Engineer: The target is a DUF982 domain-containing protein from Rhizobiaceae: MNDPRYWTKYVEVELDGPGRFRRVRSTRDAIECLNHWPSEGGVAYSEAMRICRAVLEGGVARRDAREAFIFAAKEAGIQVR

The starting minibinder is: DDDEDEDDFEDSFRFLKRVFKKAKKLFKKADIKSATKLIIFLKISIRMLKKLLKRVKKDGKGKKKLRRKIRKLIREAKRLLRKAKKKAKKLKQQ

This is the structural model for those sequences.
């Protein structure tokens, strides 16, 4: 773990079955979700993977990973709260 | 979402602009499947930009330049969405 910093605000995504939300607190949490994504993905998915990786390498702010992950979830029709 | 701080606004805009630029590049080479995905992507992107604009306006003063940038990007995204819809319709007829 290069940077254990948590996002200022976590998100919850419906990935564990109907009505079952998973808490995503960090870029590493987001990558785990993206690695097990329930859809083929699209433009937002591809950018989320790229940005999350860049954040872990220190080149991009972690808040960008949060925004990219939320966008990817919305693209996939996954409920975000 | 209503509680995003000032730094989050600028970073959110920069992210949405970066992703939009990628969508523009993909539009030039889109087949029917890609054009349909771009339509979905652009609709969501416009919704997120509008939400960001509302939050920046609600946060209050001093962000006139950022609000202008957001409005400009919304306009550009709507234009590309229109083009993507036309392209998708054209490709379906082939």
């Amino acid at each position: 773990m290069n940077d254990p910093r948590y996002w200022t605000k976590y998100v919850e995504v419906e990935l564990d079955g109907p009505g079952r939300f998973r808490r995503v607190r960090s870029t590493r949490d987001a990558i785990e979700c993206l690695n097990h994504w329930p859809s083929e993905g699209g433009v937002a998915y591809s950018e989320a993977m790229r940005i999350c990786r860049a954040v872990l390498e220190g080149g991009v702010a972690r808040r960008d990973a949060r925004e990219a992950f939320i966008f990817a979830a919305k693209e996939a029709g996954i409920q975000v709260r | 979402d209503d509680d995003e701080d000032e730094d989050d606004f600028e970073d959110s805009f920069r992210f949405l602009k970066r992703v939009f630029k990628k969508a523009k590049k993909l539009f030039k080479k889109a087949d029917i499947k890609s054009a349909t995905k771009l339509i979905i992507f652009l609709k969501i992107s416009i919704r997120m930009l509008k939400k960001l604009l509302k939050r920046v306006k609600k946060d209050g003063k001093g962000k006139k330049k950022l609000r202008r940038k957001i409005r400009k990007l919304i306009r550009e995204a709507k234009r590309l969405l229109r083009k993507a819809k036309k392209k998708a319709k054209k490709l379906k007829q082939q």

Analyst: All structures and binding effects here are model predictions, and experiments might show otherwise.

Engineer: Binder Leu16 rests against target Phe71, and binder Lys37 grazes Glu40 and Gly41. Does L16Q with K37R favour binding or disfavour it?

Analyst: Favours it, by prediction, so this mutant becomes the baseline. Gln16 only brushes target Glu67 and Phe71, while Arg37 forms a salt bridge with Glu40. That charge pairing may help, though neither substitution is tested alone.

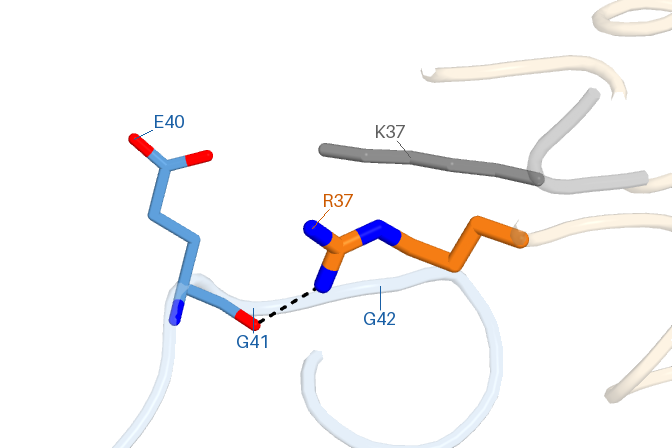
K37R beside target Glu40, Gly41 and Gly42, with the old side chain gray, the new one orange and target residues blue. Throughout, dashed lines are the polar contacts of just the one model drawn; some don't hold up in repeat predictions, and the text doesn't count them.

Engineer: Asp11 sits near the target's like-charged Asp64, and Lys22 pairs with Glu47 close to Arg50. Give me a call on D11N with K22R: keep, cut, or indifferent?

Analyst: Cut; predicted binding worsens. Asn11 lies against target Arg63 and Arg22 retains the salt bridge, but binder Asp8 stops packing on Arg63. Removing an acid near that arginine may be the cost.

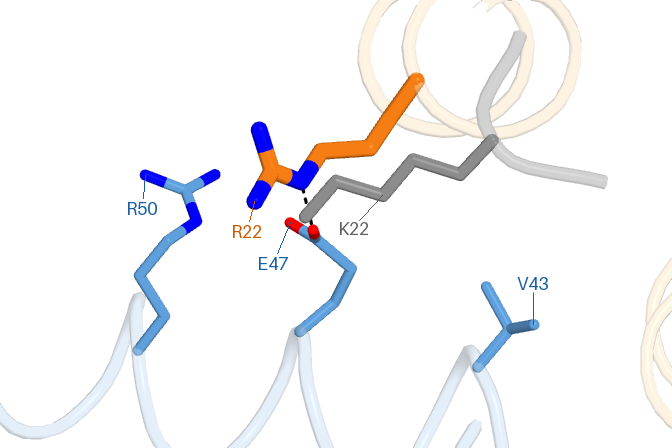
K22R with target Val43, Glu47 and Arg50.

Engineer: Ser12 hydrogen-bonds to target Glu67, Val19 touches Glu47, and Lys22 pairs with Glu47. S12Q, V19Q and K22R: keep or toss?

Analyst: Keep; predicted binding improves greatly, giving a new baseline. Gln12 merely skims target Glu67, Gln19 reaches Phe71, and Arg22 both packs and pairs with Glu47. Binder Asp11 also gains a salt bridge to Arg63. Since K22R appears in a losing mutant too, the credit stays with the combination.

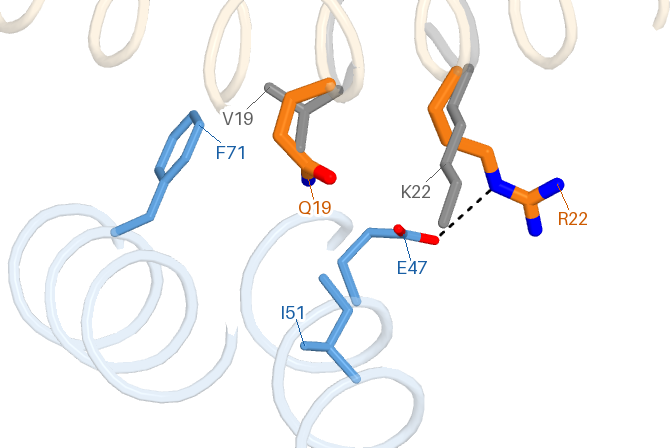
K22R and V19Q, superimposed, with target Glu47, Ile51 and Phe71.

Engineer: Phe15 contacts target Glu67, Ala68 and Phe71, Gln19 meets Phe71, and Met48 touches Phe71 and Lys74. Is the mutant with F15L, Q19R and M48Q predicted to bind better?

Analyst: No, far worse, with no reliable placement on the target. All three positions border target Phe71, so a smaller hydrophobe, a new charge and a new amide may together spoil that packing.

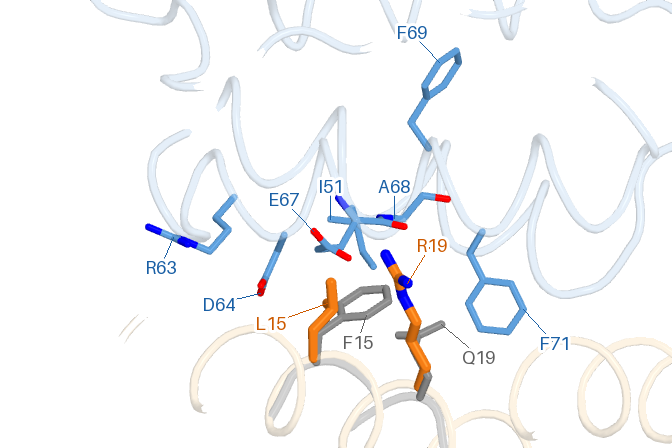
F15L and Q19R, superimposed, with target Ile51, Glu67, Ala68 and Phe71.

Engineer: Asp5 forms a salt bridge with target Lys9, and Asp8 with Lys9 and Arg63. Does D5N with D8Q favour binding?

Analyst: It strongly disfavours it in the model. Neither amide holds a lasting contact, which suggests this basic patch needs negative charge opposite it.

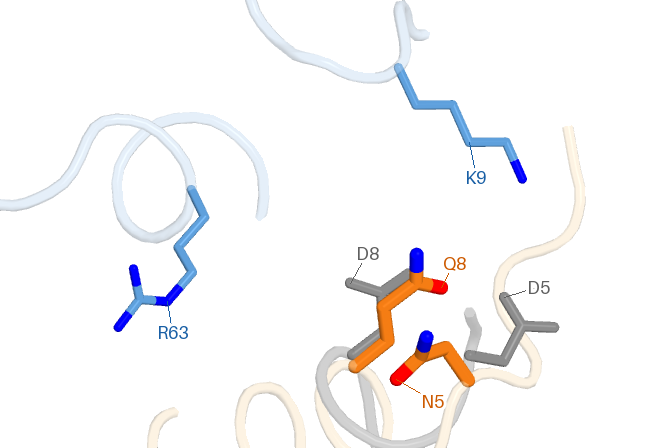
D8Q and D5N with target Lys9 and Arg63.

Engineer: Leu26 packs against target Val43, Leu38 grazes it, and Arg37 now only brushes Glu40, Gly41 and Val43. Your call on L26H, R37A and L38Y?

Analyst: Cut; predicted binding worsens sharply and the pose becomes uncertain. Polar rings may suit target Val43 poorly, and alanine offers Glu40 no charge.

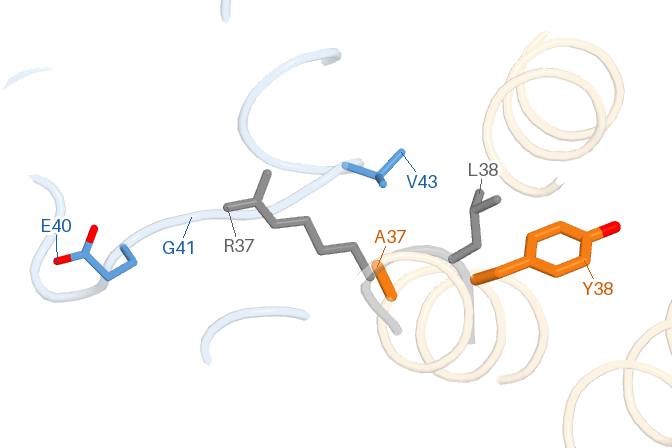
R37A and L38Y with target Glu40, Gly41 and Val43.

Engineer: Phe15 lies on target Glu67, Ala68 and Phe71, Ile40 skims Glu75, and Phe41 covers Val43, Ala44 and Phe71. F15H, I40Y and F41I: keep or toss?

Analyst: Toss; predicted binding is far weaker, without a dependable pose. Replacing both phenylalanines probably strips away much of the nonpolar contact.

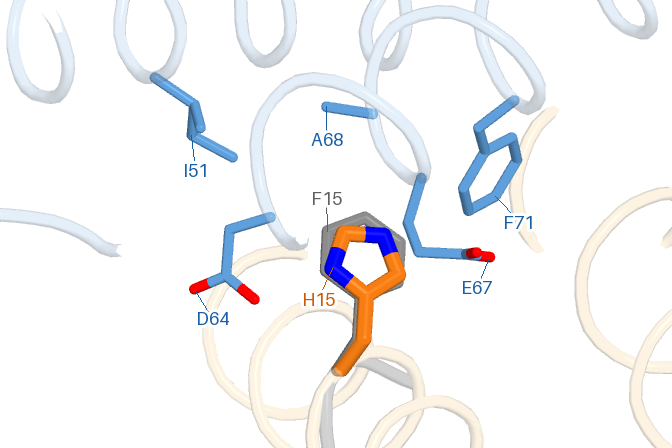
F15H, superimposed, with target Ile51, Glu67, Ala68 and Phe71.

Engineer: Asp11 pairs with target Arg63, and Phe41 covers Val43, Ala44 and Phe71. Is D11P with F41Y predicted to be the better binder?

Analyst: No, much worse. Tyr41 keeps the same neighbours, and Pro11 still touches target Arg63 but loses the salt bridge. Proline may also distort the first helix, and tyrosine's hydroxyl may be awkward to bury.

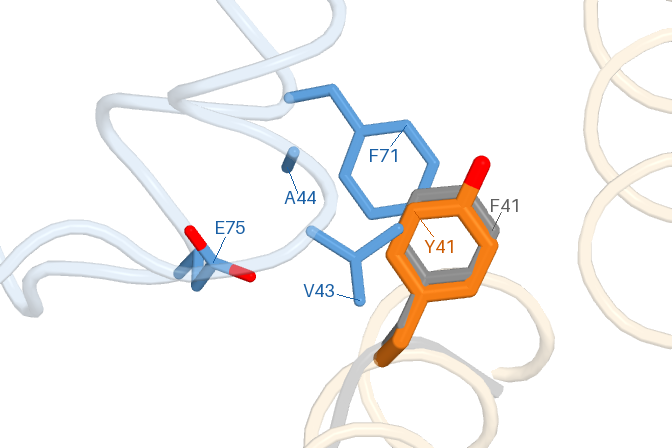
F41Y with target Val43, Ala44, Phe71 and Glu75.

Engineer: Asp8 bridges target Lys9 and Arg63, while Gln16 hardly reaches Phe71. Does D8E with Q16M favour binding or disfavour it?

Analyst: Disfavours it heavily, the model says, and no clear pose emerges. Glutamate preserves the charge, so side-chain length may matter at position 8, unless methionine is responsible.

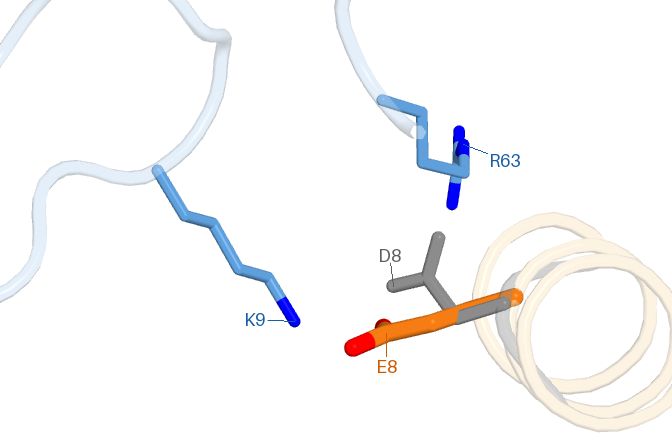
D8E, superimposed, with target Lys9 and Arg63.

Engineer: Asp8 and Asp11 both pair with target Arg63, Asp8 also with Lys9, and Gln19 rests on Phe71. Keep or cut D8N, D11S and Q19W?

Analyst: Cut; computed binding falls steeply, with no trustworthy pose. Two acids facing target Arg63 are gone, and tryptophan may crowd the area around Phe71.

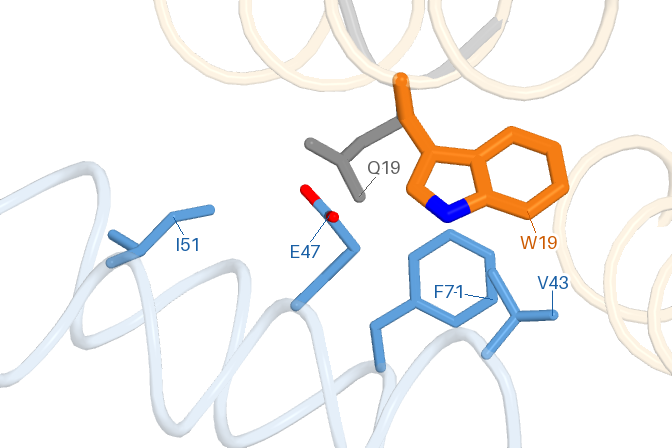
Q19W, superimposed, with target Val43, Glu47, Ile51 and Phe71.

Engineer: Asp7 has no stable contact, and Phe41 sits on target Val43, Ala44 and Phe71. D7E with F41L: keep or toss?

Analyst: Toss; predicted binding is far poorer. The binder docks differently, with Leu41 against target Glu47 and Glu7 still unengaged. Leucine may be too small to anchor the original arrangement.

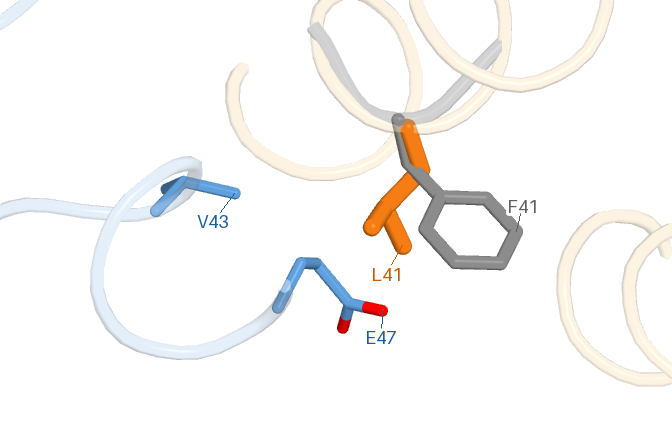
F41L, superimposed, with target Val43 and Glu47.

Engineer: Asp5 pairs with target Lys9, beside the unengaged Asp7. Is D5Y with D7E predicted to bind better?

Analyst: No, far worse, and its placement is unresolved. Tyrosine cannot form the salt bridge, a plausible cause, though D7E has now featured in two losses.

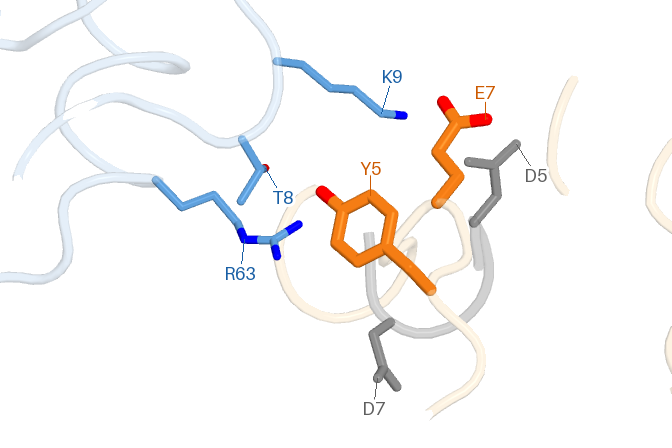
D5Y and D7E, superimposed, with target Thr8, Lys9 and Arg63.

Engineer: At those same two aspartates, does D5Q with D7W favour binding?

Analyst: It is predicted to disfavour it greatly, again without a settled pose. Both acids disappear, which probably reduces attraction to target Lys9 and Arg63.

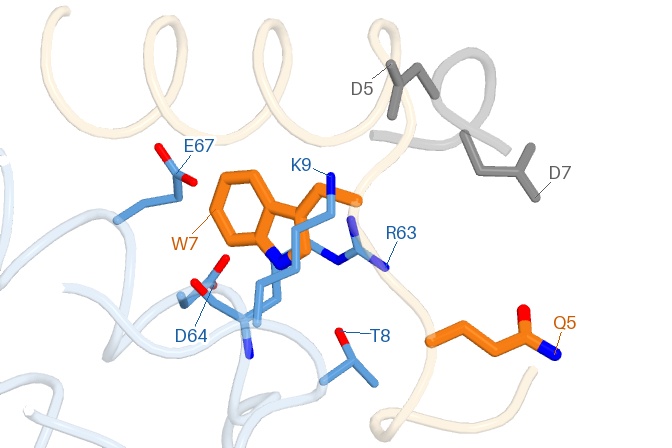
D7W and D5Q, superimposed, with target Lys9, Arg63, Asp64 and Glu67.

Engineer: Asp8 pairs with target Lys9 and Arg63, and Gln16 grazes Phe71. What is the call on D8Q with Q16A?

Analyst: Cut; modelled binding drops a long way, leaving no credible pose. Glutamine, glutamate and asparagine at position 8 all appear in losing mutants, pointing to a preference for aspartate, though each comes with other substitutions.

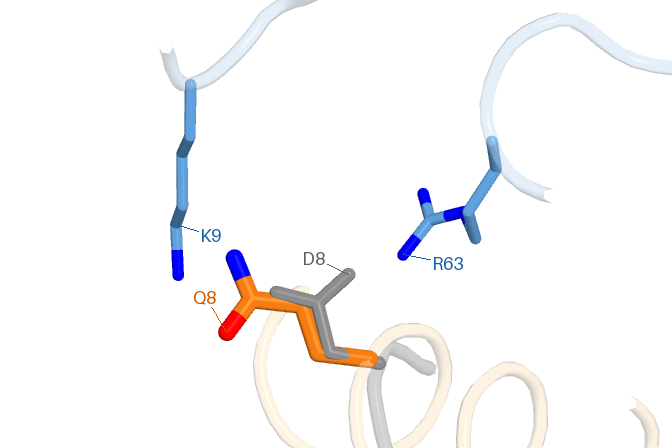
D8Q, superimposed, with target Lys9 and Arg63.

Engineer: Gln16 grazes target Phe71, and Ile44 packs against Phe71 and Lys74. Q16H with I44V: keep or toss?

Analyst: Keep; predicted binding improves, and this is the new baseline. His16 hydrogen-bonds to target Glu67 and lies against it and Phe71, while Val44 retains isoleucine's partners. Binder Phe15 trades Phe71 for Ile51, and Met48 gains Ile70. A ring that also donates a hydrogen bond seems suited to this mixed surface, but valine may contribute.

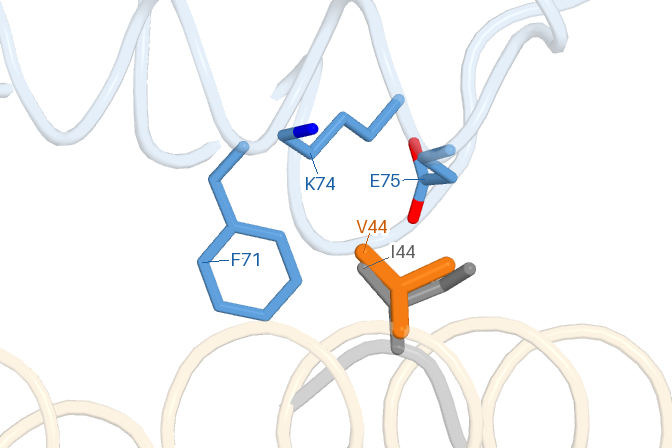
I44V with target Phe71, Lys74 and Glu75.

Engineer: His16 hydrogen-bonds to target Glu67, Gln19 now does so to Glu47, and both touch Phe71. Is H16L with Q19M predicted to be the better binder?

Analyst: No, predicted worse. Leu16 still meets target Phe71, and Met19 meets Glu47 and Phe71, but both hydrogen bonds vanish. Binder Phe15 and Met48 lose some packing too. Nonpolar contact alone seems insufficient beside these glutamates.

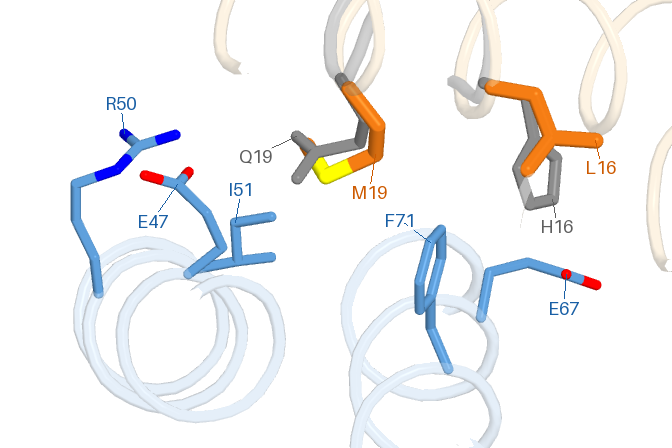
Q19M and H16L with target Glu47, Ile51, Glu67 and Phe71.

Engineer: Asp7 brushes target Arg63, Lys33 brushes Glu40, and Phe15 nestles among Ile51, Asp64, Glu67 and Ala68. Do D7Y, F15Y and K33I favour binding?

Analyst: They disfavour it markedly in the prediction, and the pose is doubtful. The pocket around Phe15 may not accommodate a hydroxyl, and two charges complementary to the target are also lost.

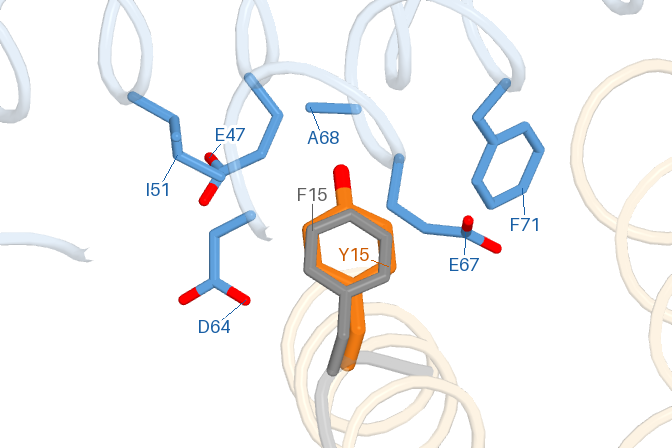
F15Y with target Ile51, Asp64, Glu67 and Ala68.

Engineer: His16 engages target Glu67 and Phe71, while Phe41 covers Val43, Ala44 and Phe71. Keep or cut H16Y with F41A?

Analyst: Cut; expected binding worsens severely, with no firm pose. Alanine probably leaves a gap where the ring sat, and tyrosine may not reproduce histidine's hydrogen bond.

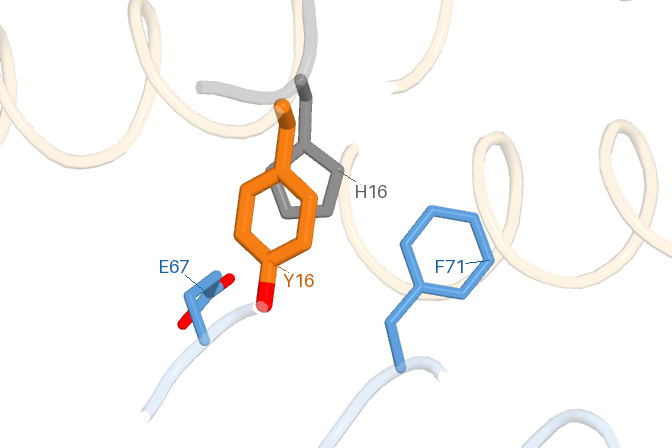
H16Y, superimposed, with target Glu67 and Phe71.

Engineer: Which design comes out best?

Analyst: The baseline carrying S12Q, L16H, V19Q, K22R, K37R and I44V. It is predicted to bind far better than the start, with a confidently modelled interface: DDDEDEDDFEDQFRFHKRQFKRAKKLFKKADIKSATRLIIFLKVSIRMLKKLLKRVKKDGKGKKKLRRKIRKLIREAKRLLRKAKKKAKKLKQQ

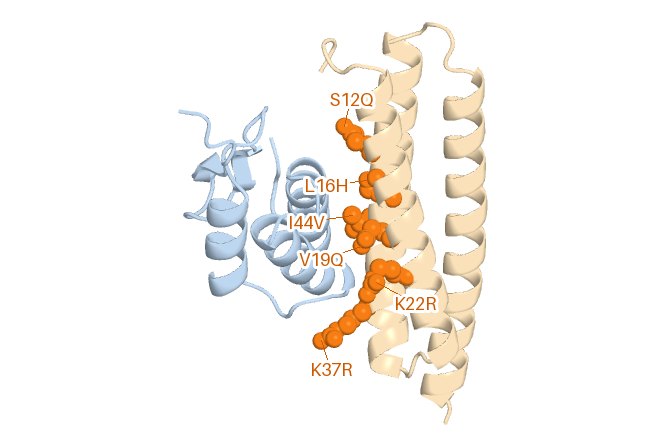
The final complex, with the target pale blue, the binder pale orange and side chains that differ from the start as orange spheres.

Engineer: What does this target want from a binder?

Analyst: The predictions favour a nonpolar centre on two binder helices. Phe15 sits against target Ile51 and Ala68, Phe41 covers Val43, Ala44 and Phe71, Val44, Ser45 and Met48 surround Phe71, and Leu26 meets Val43. Alongside, they favour side chains that both pack and hydrogen-bond: binder His16 to target Glu67, and Gln19 to Glu47.

At the rim, they favour matched charges: binder Asp8 and Asp11 with target Arg63, Arg18 with Asp64, Arg22 with Glu47, and Arg37 with Glu40. They argue against replacing either phenylalanine, removing the acids at positions 5, 8 and 11, or making 16 and 19 both nonpolar. Every mutant combines substitutions, so each single-position preference remains an inference.